The target was the nucleotidyl transferase from Autographiviridae.

Target sequence: MTLQDLQAIQDKIQFTTGFSFVLAGGCVRDVLYNRVPKDFDAVLCMGGSTYVEAFEVVQGISDRLSRLGYSSRCYQAYGTGVNPNTLEPLDVHADSFHLRYLACMKTVIDGHDIDLLFSTDEHIADHVAHHDCNINMVWLDSDALRGYNGITQPVSRLEFRPNINPKRVKYMTEKLRDYGF

Starting minibinder sequence: MKRKFIKEIVRGGVDAELYSQGRDFILLVNGKELVFPNGDVSEMPEGLTPAQLRMVSRFKLTIKNLNEKR

Structure prediction before any mutation:
Amino acid sequence: MTLQDLQAIQDKIQFTTGFSFVLAGGCVRDVLYNRVPKDFDAVLCMGGSTYVEAFEVVQGISDRLSRLGYSSRCYQAYGTGVNPNTLEPLDVHADSFHLRYLACMKTVIDGHDIDLLFSTDEHIADHVAHHDCNINMVWLDSDALRGYNGITQPVSRLEFRPNINPKRVKYMTEKLRDYGF
Amino acid sequence: MKRKFIKEIVRGGVDAELYSQGRDFILLVNGKELVFPNGDVSEMPEGLTPAQLRMVSRFKLTIKNLNEKR
Repeated sequence: MTLQDLQAIQDKIQFTTGFSFVLAGGCVRDVLYNRVPKDFDAVLCMGGSTYVEAFEVVQGISDRLSRLGYSSRCYQAYGTGVNPNTLEPLDVHADSFHLRYLACMKTVIDGHDIDLLFSTDEHIADHVAHHDCNINMVWLDSDALRGYNGITQPVSRLEFRPNINPKRVKYMTEKLRDYGF
Repeated sequence: MKRKFIKEIVRGGVDAELYSQGRDFILLVNGKELVFPNGDVSEMPEGLTPAQLRMVSRFKLTIKNLNEKR
């Protein structure tokens, strides 16, 4: 899969949803390392939107997908952040990963598993800065790969954000072993 | 007749899943099955919380729009 193929997927997502979702993280990384992504994280940055406005956008996309014949599963935030599919109100601390999402909507478009991520960040660069590892701090800008804060891709070594759960570090390290790390 | 999944929304402890089955629509609200025969959304379900009823009202709009398309 090429960056051009990845852009075609991004264009289809934008056309199908009617919003400027940006592919980011693992799917962009995998294409850089000549791998086929298993799923595609597409991010809509909603910083500056009220909670009510964001909720209406999520509902509108959900209905649009249904009208176009796409099935979806959506987990909408409850209260001050993302409420995952756990059925409880979340009261999470600042900088929690759960405070970064207003919703997550899963769908399939052209046989690709798409995660539509509704981010509280205003800009995609801010969104990817919260990813766990430097190798994942990437997004697709038109037909070009973009890295956060001057991180040169491909990276020479894995560097994780401080205070990342050790289980997550182990998982990512093991997963990326075949990539040369 | 096999049910065709349309969509699910989970919010605030309410899990709503919509299916079609022939001309009928089936909405599962936290596991409770609501049947909308031939897409008729005129009836009010019983035994639901206010949050569940708000979710059902949203899905009635989805059902109405899908029914009008066919």

The structures and binding effects described here, however plausible, were computed and never measured.

The first candidate carried glutamate in place of the binder's Lys7, a mutation that seemed to hurt predicted binding badly. From the binder's first strand, the lysine had made a hydrogen bond to target Ser62 and a salt bridge with target Asp63. The candidate could not be placed reliably on the target, plausibly because a carboxylate near Asp63 turned attraction into repulsion. The starting design remained the parent.

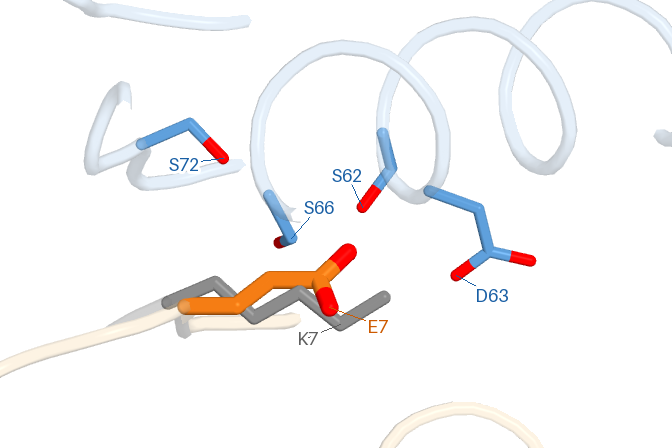
Glutamate in place of Lys7, overlaid on the parent's pose near target Ser62 and Asp63, with the old side chain gray, the new one orange and target residues blue. In every panel, a dashed line is a polar contact in that particular model; the text goes by what most predictions agree on, which may be fewer bonds.

With tyrosine in place of Val10, the binder ranked below the parent in predicted binding. Both residues made backbone hydrogen bonds with target Cys74 and Gln76 and rested against Tyr75, so the contacts did not explain the decline. Valine stayed.

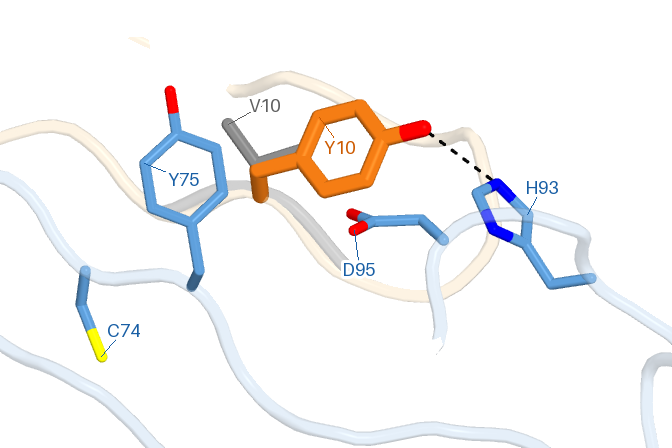
Tyrosine in place of Val10 beside target Cys74 and Tyr75, with the parent overlaid on the candidate's pose.

Once tryptophan stood in place of Gly12, the binder was expected to grip far more loosely than the parent. This loop glycine had only grazed target Tyr78. The indole lay against target Pro84, while binder Glu8 and Arg11 gained hydrogen bonds to target Tyr75 and Gln76, respectively. These added contacts left the loss unexplained, although the loop may have accommodated so large a ring poorly. The mutation was dropped.

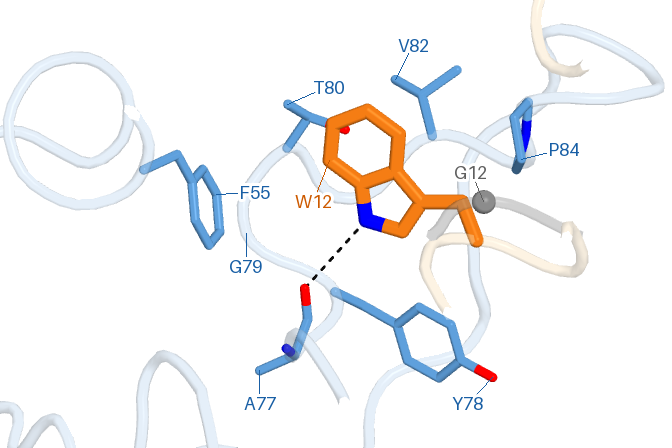
Tryptophan in place of Gly12, with target residues including Tyr78 and Pro84.

For arginine in place of Thr62, the computed verdict was a severely impaired binder. The threonine, on the binder's helix, had formed a hydrogen bond with target Asp63. Arginine might seem a natural partner for aspartate, yet no dependable binding arrangement emerged, suggesting that the site lacked room for a long side chain. Threonine was retained.

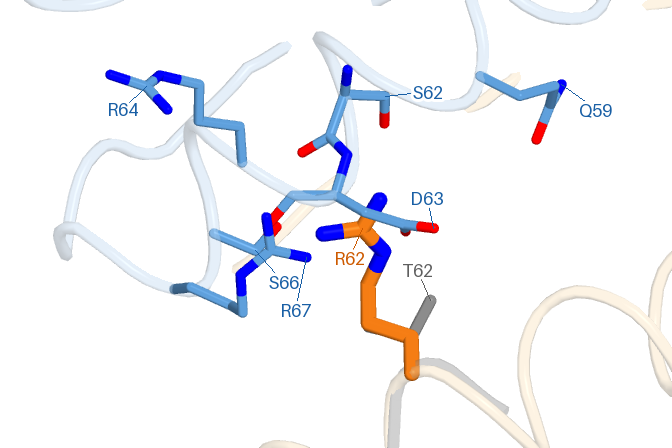
Arginine in place of Thr62, overlaid on the parent's pose near target Gln59, Asp63 and Arg67.

When aspartate was introduced in place of Arg54, predicted binding improved. Neither residue at this helix position kept a lasting contact with the target, so any benefit was presumably indirect, perhaps through the binder's overall charge or the stability of its helix. This candidate became the parent.

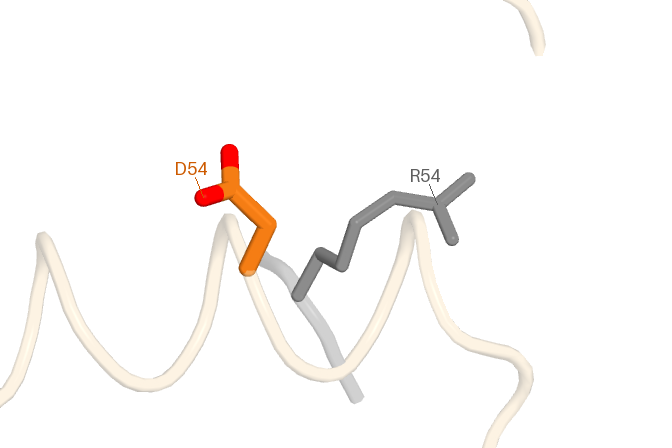
Aspartate in place of Arg54, with no target residue near enough to be drawn.

Glutamine in place of Phe5 appeared to do great harm to modelled binding. The phenyl ring, on the first strand, had lain across target Ser71, Ser72 and Arg73, and without it the binder's placement became uncertain. A flexible polar amide was probably a poor substitute for that broad, flat surface. The parent was kept.

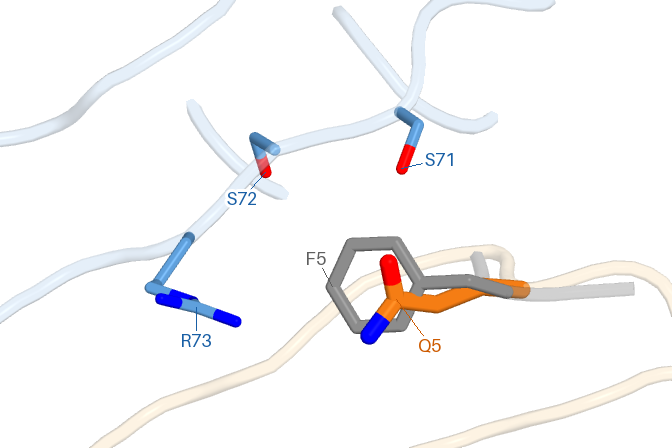
Glutamine in place of Phe5, beside target Ser71, Ser72 and Arg73.

With leucine in place of Phe5 and tyrosine in place of Leu66, the binder fell far below the parent in predicted binding. In the parent, Phe5 had covered target Ser71 through Arg73, and Leu66, on the helix, had leaned on target Ser66. The candidate gave no trustworthy complex. The result fitted a need for the ring at position 5, but neither mutation could be blamed alone, and both were discarded.

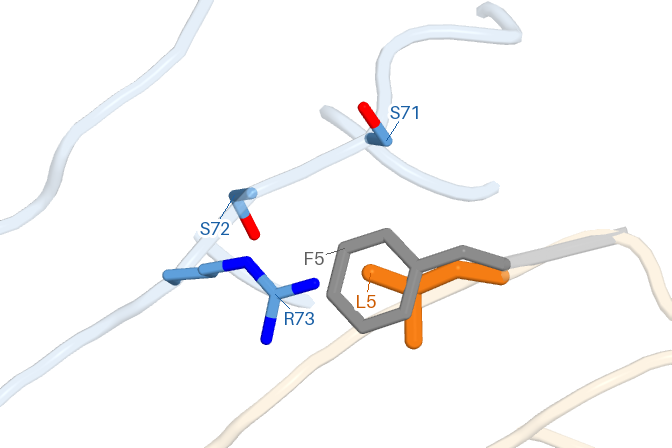
Leucine in place of Phe5, overlaid on the parent's pose beside target Ser71, Ser72 and Arg73.

Once glutamine was put in place of Lys69, the binder was predicted to hold the target more tightly. The lysine, at the end of the helix, had reached the backbone of target Arg67 in the starting design but had no stable contact in the parent. Glutamine hydrogen-bonded to that backbone and nestled against the residue, perhaps because a neutral amide approaches arginine more easily than another cation does. Target Asp63 also gained a hydrogen bond from binder Asn65 and lost its salt bridge with binder Lys7. The mutation joined Asp54 in the new parent.

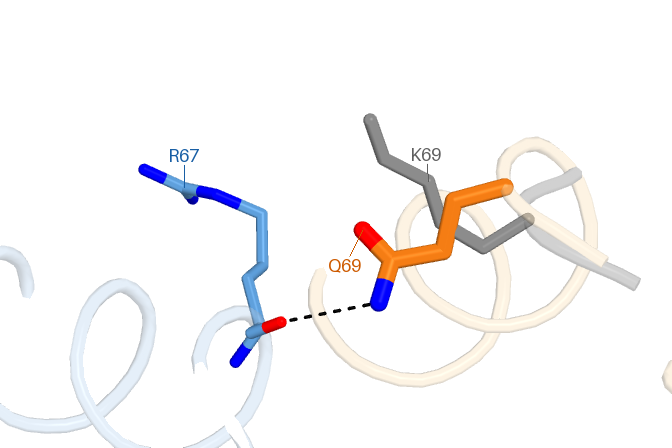
Glutamine in place of Lys69, next to target Arg67.

Tyrosine in place of Val10, tried again on this parent, seemed to do almost nothing to predicted binding. The backbone bonds to target Cys74 and Gln76 and the contact with Tyr75 again persisted. The larger ring had thus offered no advantage in either background, and valine remained.

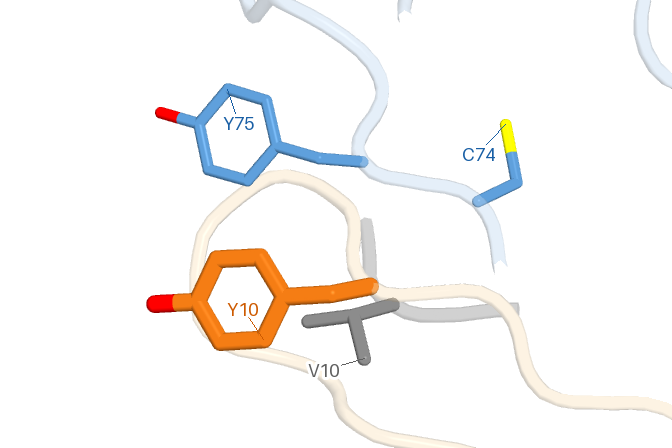
Tyrosine in place of Val10, alongside target Cys74 and Tyr75.

The candidate with leucine in place of Gly12 and serine in place of Glu43 was judged, in prediction, an improved binder. Leucine settled against target Tyr78, where glycine had made no lasting contact, while loop position 43 had no steady partner before or after. Binder Ile9 also came to rest on target Phe55, and binder Arg11 and Arg58 gained hydrogen bonds to target Gln76 and Gln59, respectively. A medium-sized hydrophobic group may have fitted where tryptophan had not, but its effect was never separated from the serine's. Both mutations were carried forward.

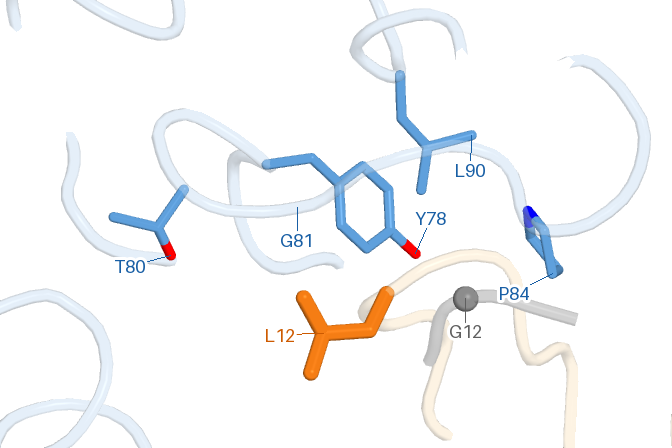
Leucine in place of Gly12, with target residues including Tyr78, Pro84 and Leu90.

When lysine was introduced in place of Arg11, computed binding weakened. Lysine still lay against target Phe55 and Gln76 from the first strand, but it lacked arginine's hydrogen bond to Gln76. Binder Lys7 also lost its bond to target Ser62, and binder Arg58 its contact with target Phe55. Positive charge alone apparently could not replace the reach and hydrogen bonding of the guanidinium group, and arginine was kept.

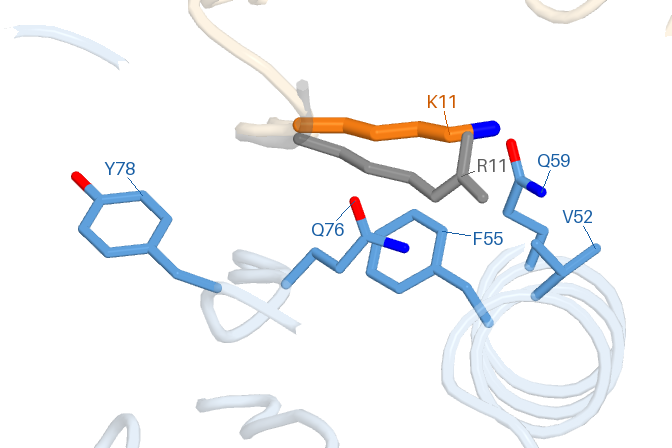
Lysine in place of Arg11, near target Phe55, Gln59 and Gln76.

Serine in place of Leu66 seemed to cost a great deal of predicted affinity. Leucine had pressed against target Ser66, whereas the small polar replacement found no consistent partner. Binder Lys7 lost its bond to target Ser62, and binder Arg58 let go of target Gln59. The leucine's bulk may therefore have helped to seat the whole helix. The parent was unchanged.

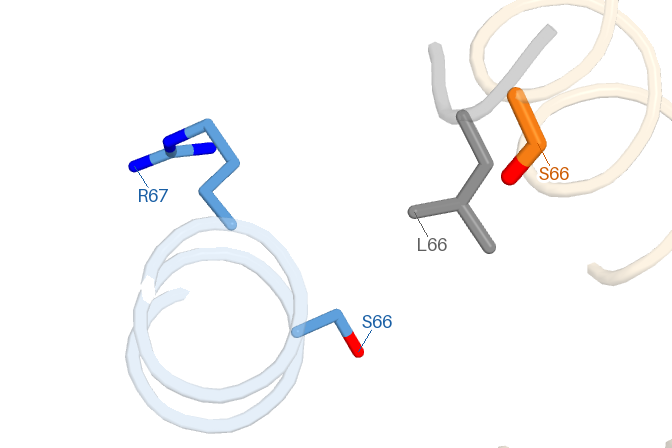
Serine in place of the binder's Leu66, opposite target Ser66 and Arg67.

With threonine in place of Ile6 and isoleucine in place of Arg58, the binder was predicted to rank far below the parent. Ile6 had paired its backbone with target Ser72. Arg58, on the helix, had lain against target Phe55 and Gln59, hydrogen-bonded to Gln59 and formed a salt bridge with Glu56. The candidate found no convincing position on the target. Isoleucine's inability to make those polar contacts was a plausible cause, though the threonine could have contributed. Neither mutation was kept.

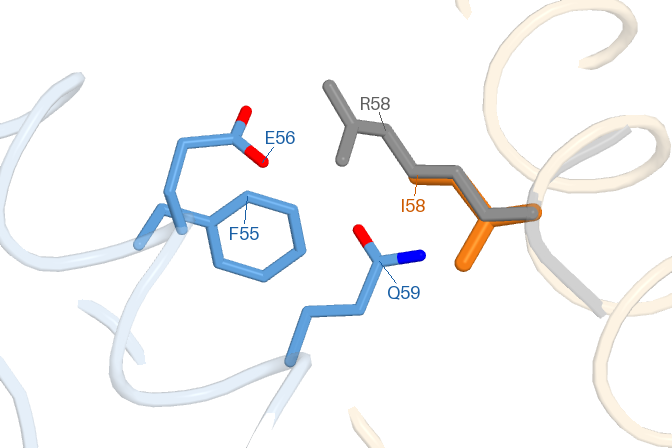
Isoleucine in place of Arg58, overlaid on the parent's pose near target Phe55, Glu56 and Gln59.

Once tyrosine stood in place of Glu17, the modelled grip was much looser than the parent's. From the binder's second strand, both residues only brushed target Arg73, so direct contacts did not account for the difference. The glutamate may have supplied a longer-range attraction to that arginine, and it was retained.

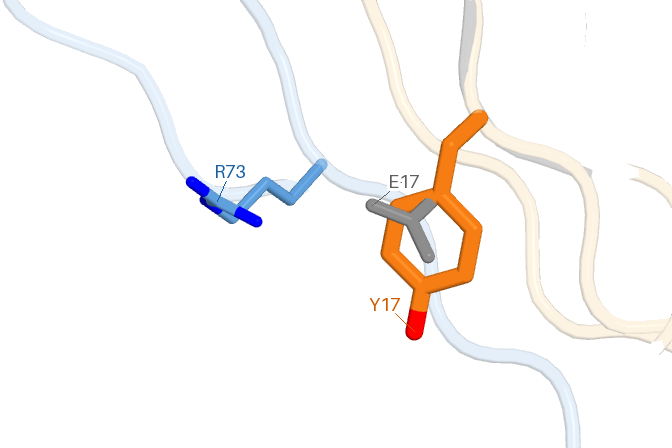
Tyrosine in place of Glu17, near target Arg73.

For leucine in place of Ile6, the predicted verdict was an equivalent binder. The hydrogen bonding to target Ser72 ran through the backbone and survived the exchange, which probably explained why a similar hydrophobic side chain served as well. The parent kept its isoleucine.

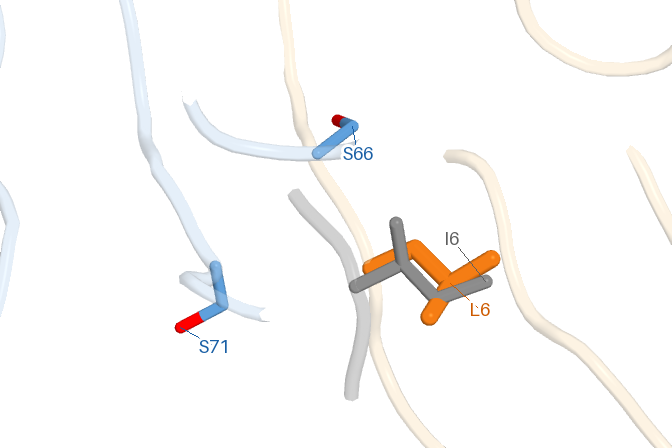
Leucine in place of Ile6, with target Ser66 and Ser71.

The best design overall combined leucine in place of Gly12, serine in place of Glu43, aspartate in place of Arg54 and glutamine in place of Lys69. It ranked far above the starting design in predicted binding, and its interface was modelled with confidence.

Final minibinder sequence: MKRKFIKEIVRLGVDAELYSQGRDFILLVNGKELVFPNGDVSSMPEGLTPAQLDMVSRFKLTIKNLNEQR

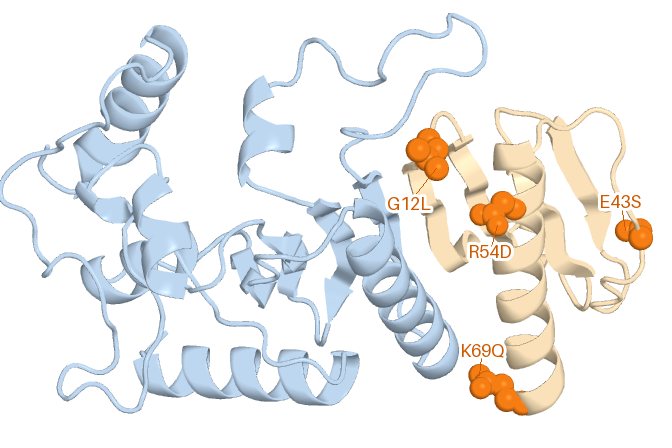
The whole final complex, with the target pale blue, the binder pale orange and the side chains that differ from the start as orange spheres.

The predictions favored a binder that paired a strand with the target's strand and laid a helix along the target's helix. Binder positions 6, 8 and 10 supplied the backbone pairing with target Ser72, Cys74 and Gln76, with isoleucine or leucine acceptable at 6 and valine sufficient at 10. Around that pairing, the favored design offered an aromatic ring at 5, lysine at 7 toward target Ser62, glutamate at 8 for target Arg73, isoleucine at 9 on target Phe55 and arginine at 11 for target Gln76. Leucine at 12 met target Tyr78, though it was tested only together with Ser43.

On the binder's helix, the favored design set Met55 and Arg58 against target Phe55, with the arginine also reaching Glu56 and Gln59. It placed the short polar Thr62 and Asn65 at target Asp63, hydrophobic Leu66 at target Ser66 and neutral Gln69 at target Arg67. Outside the main contacts, the predictions preferred acidic residues at binder positions 17 and 54. They disfavored a negative charge at 7, very large side chains at 12 or 62, polar replacements for Phe5 or Leu66, and even the conservative exchange of Arg11 for lysine.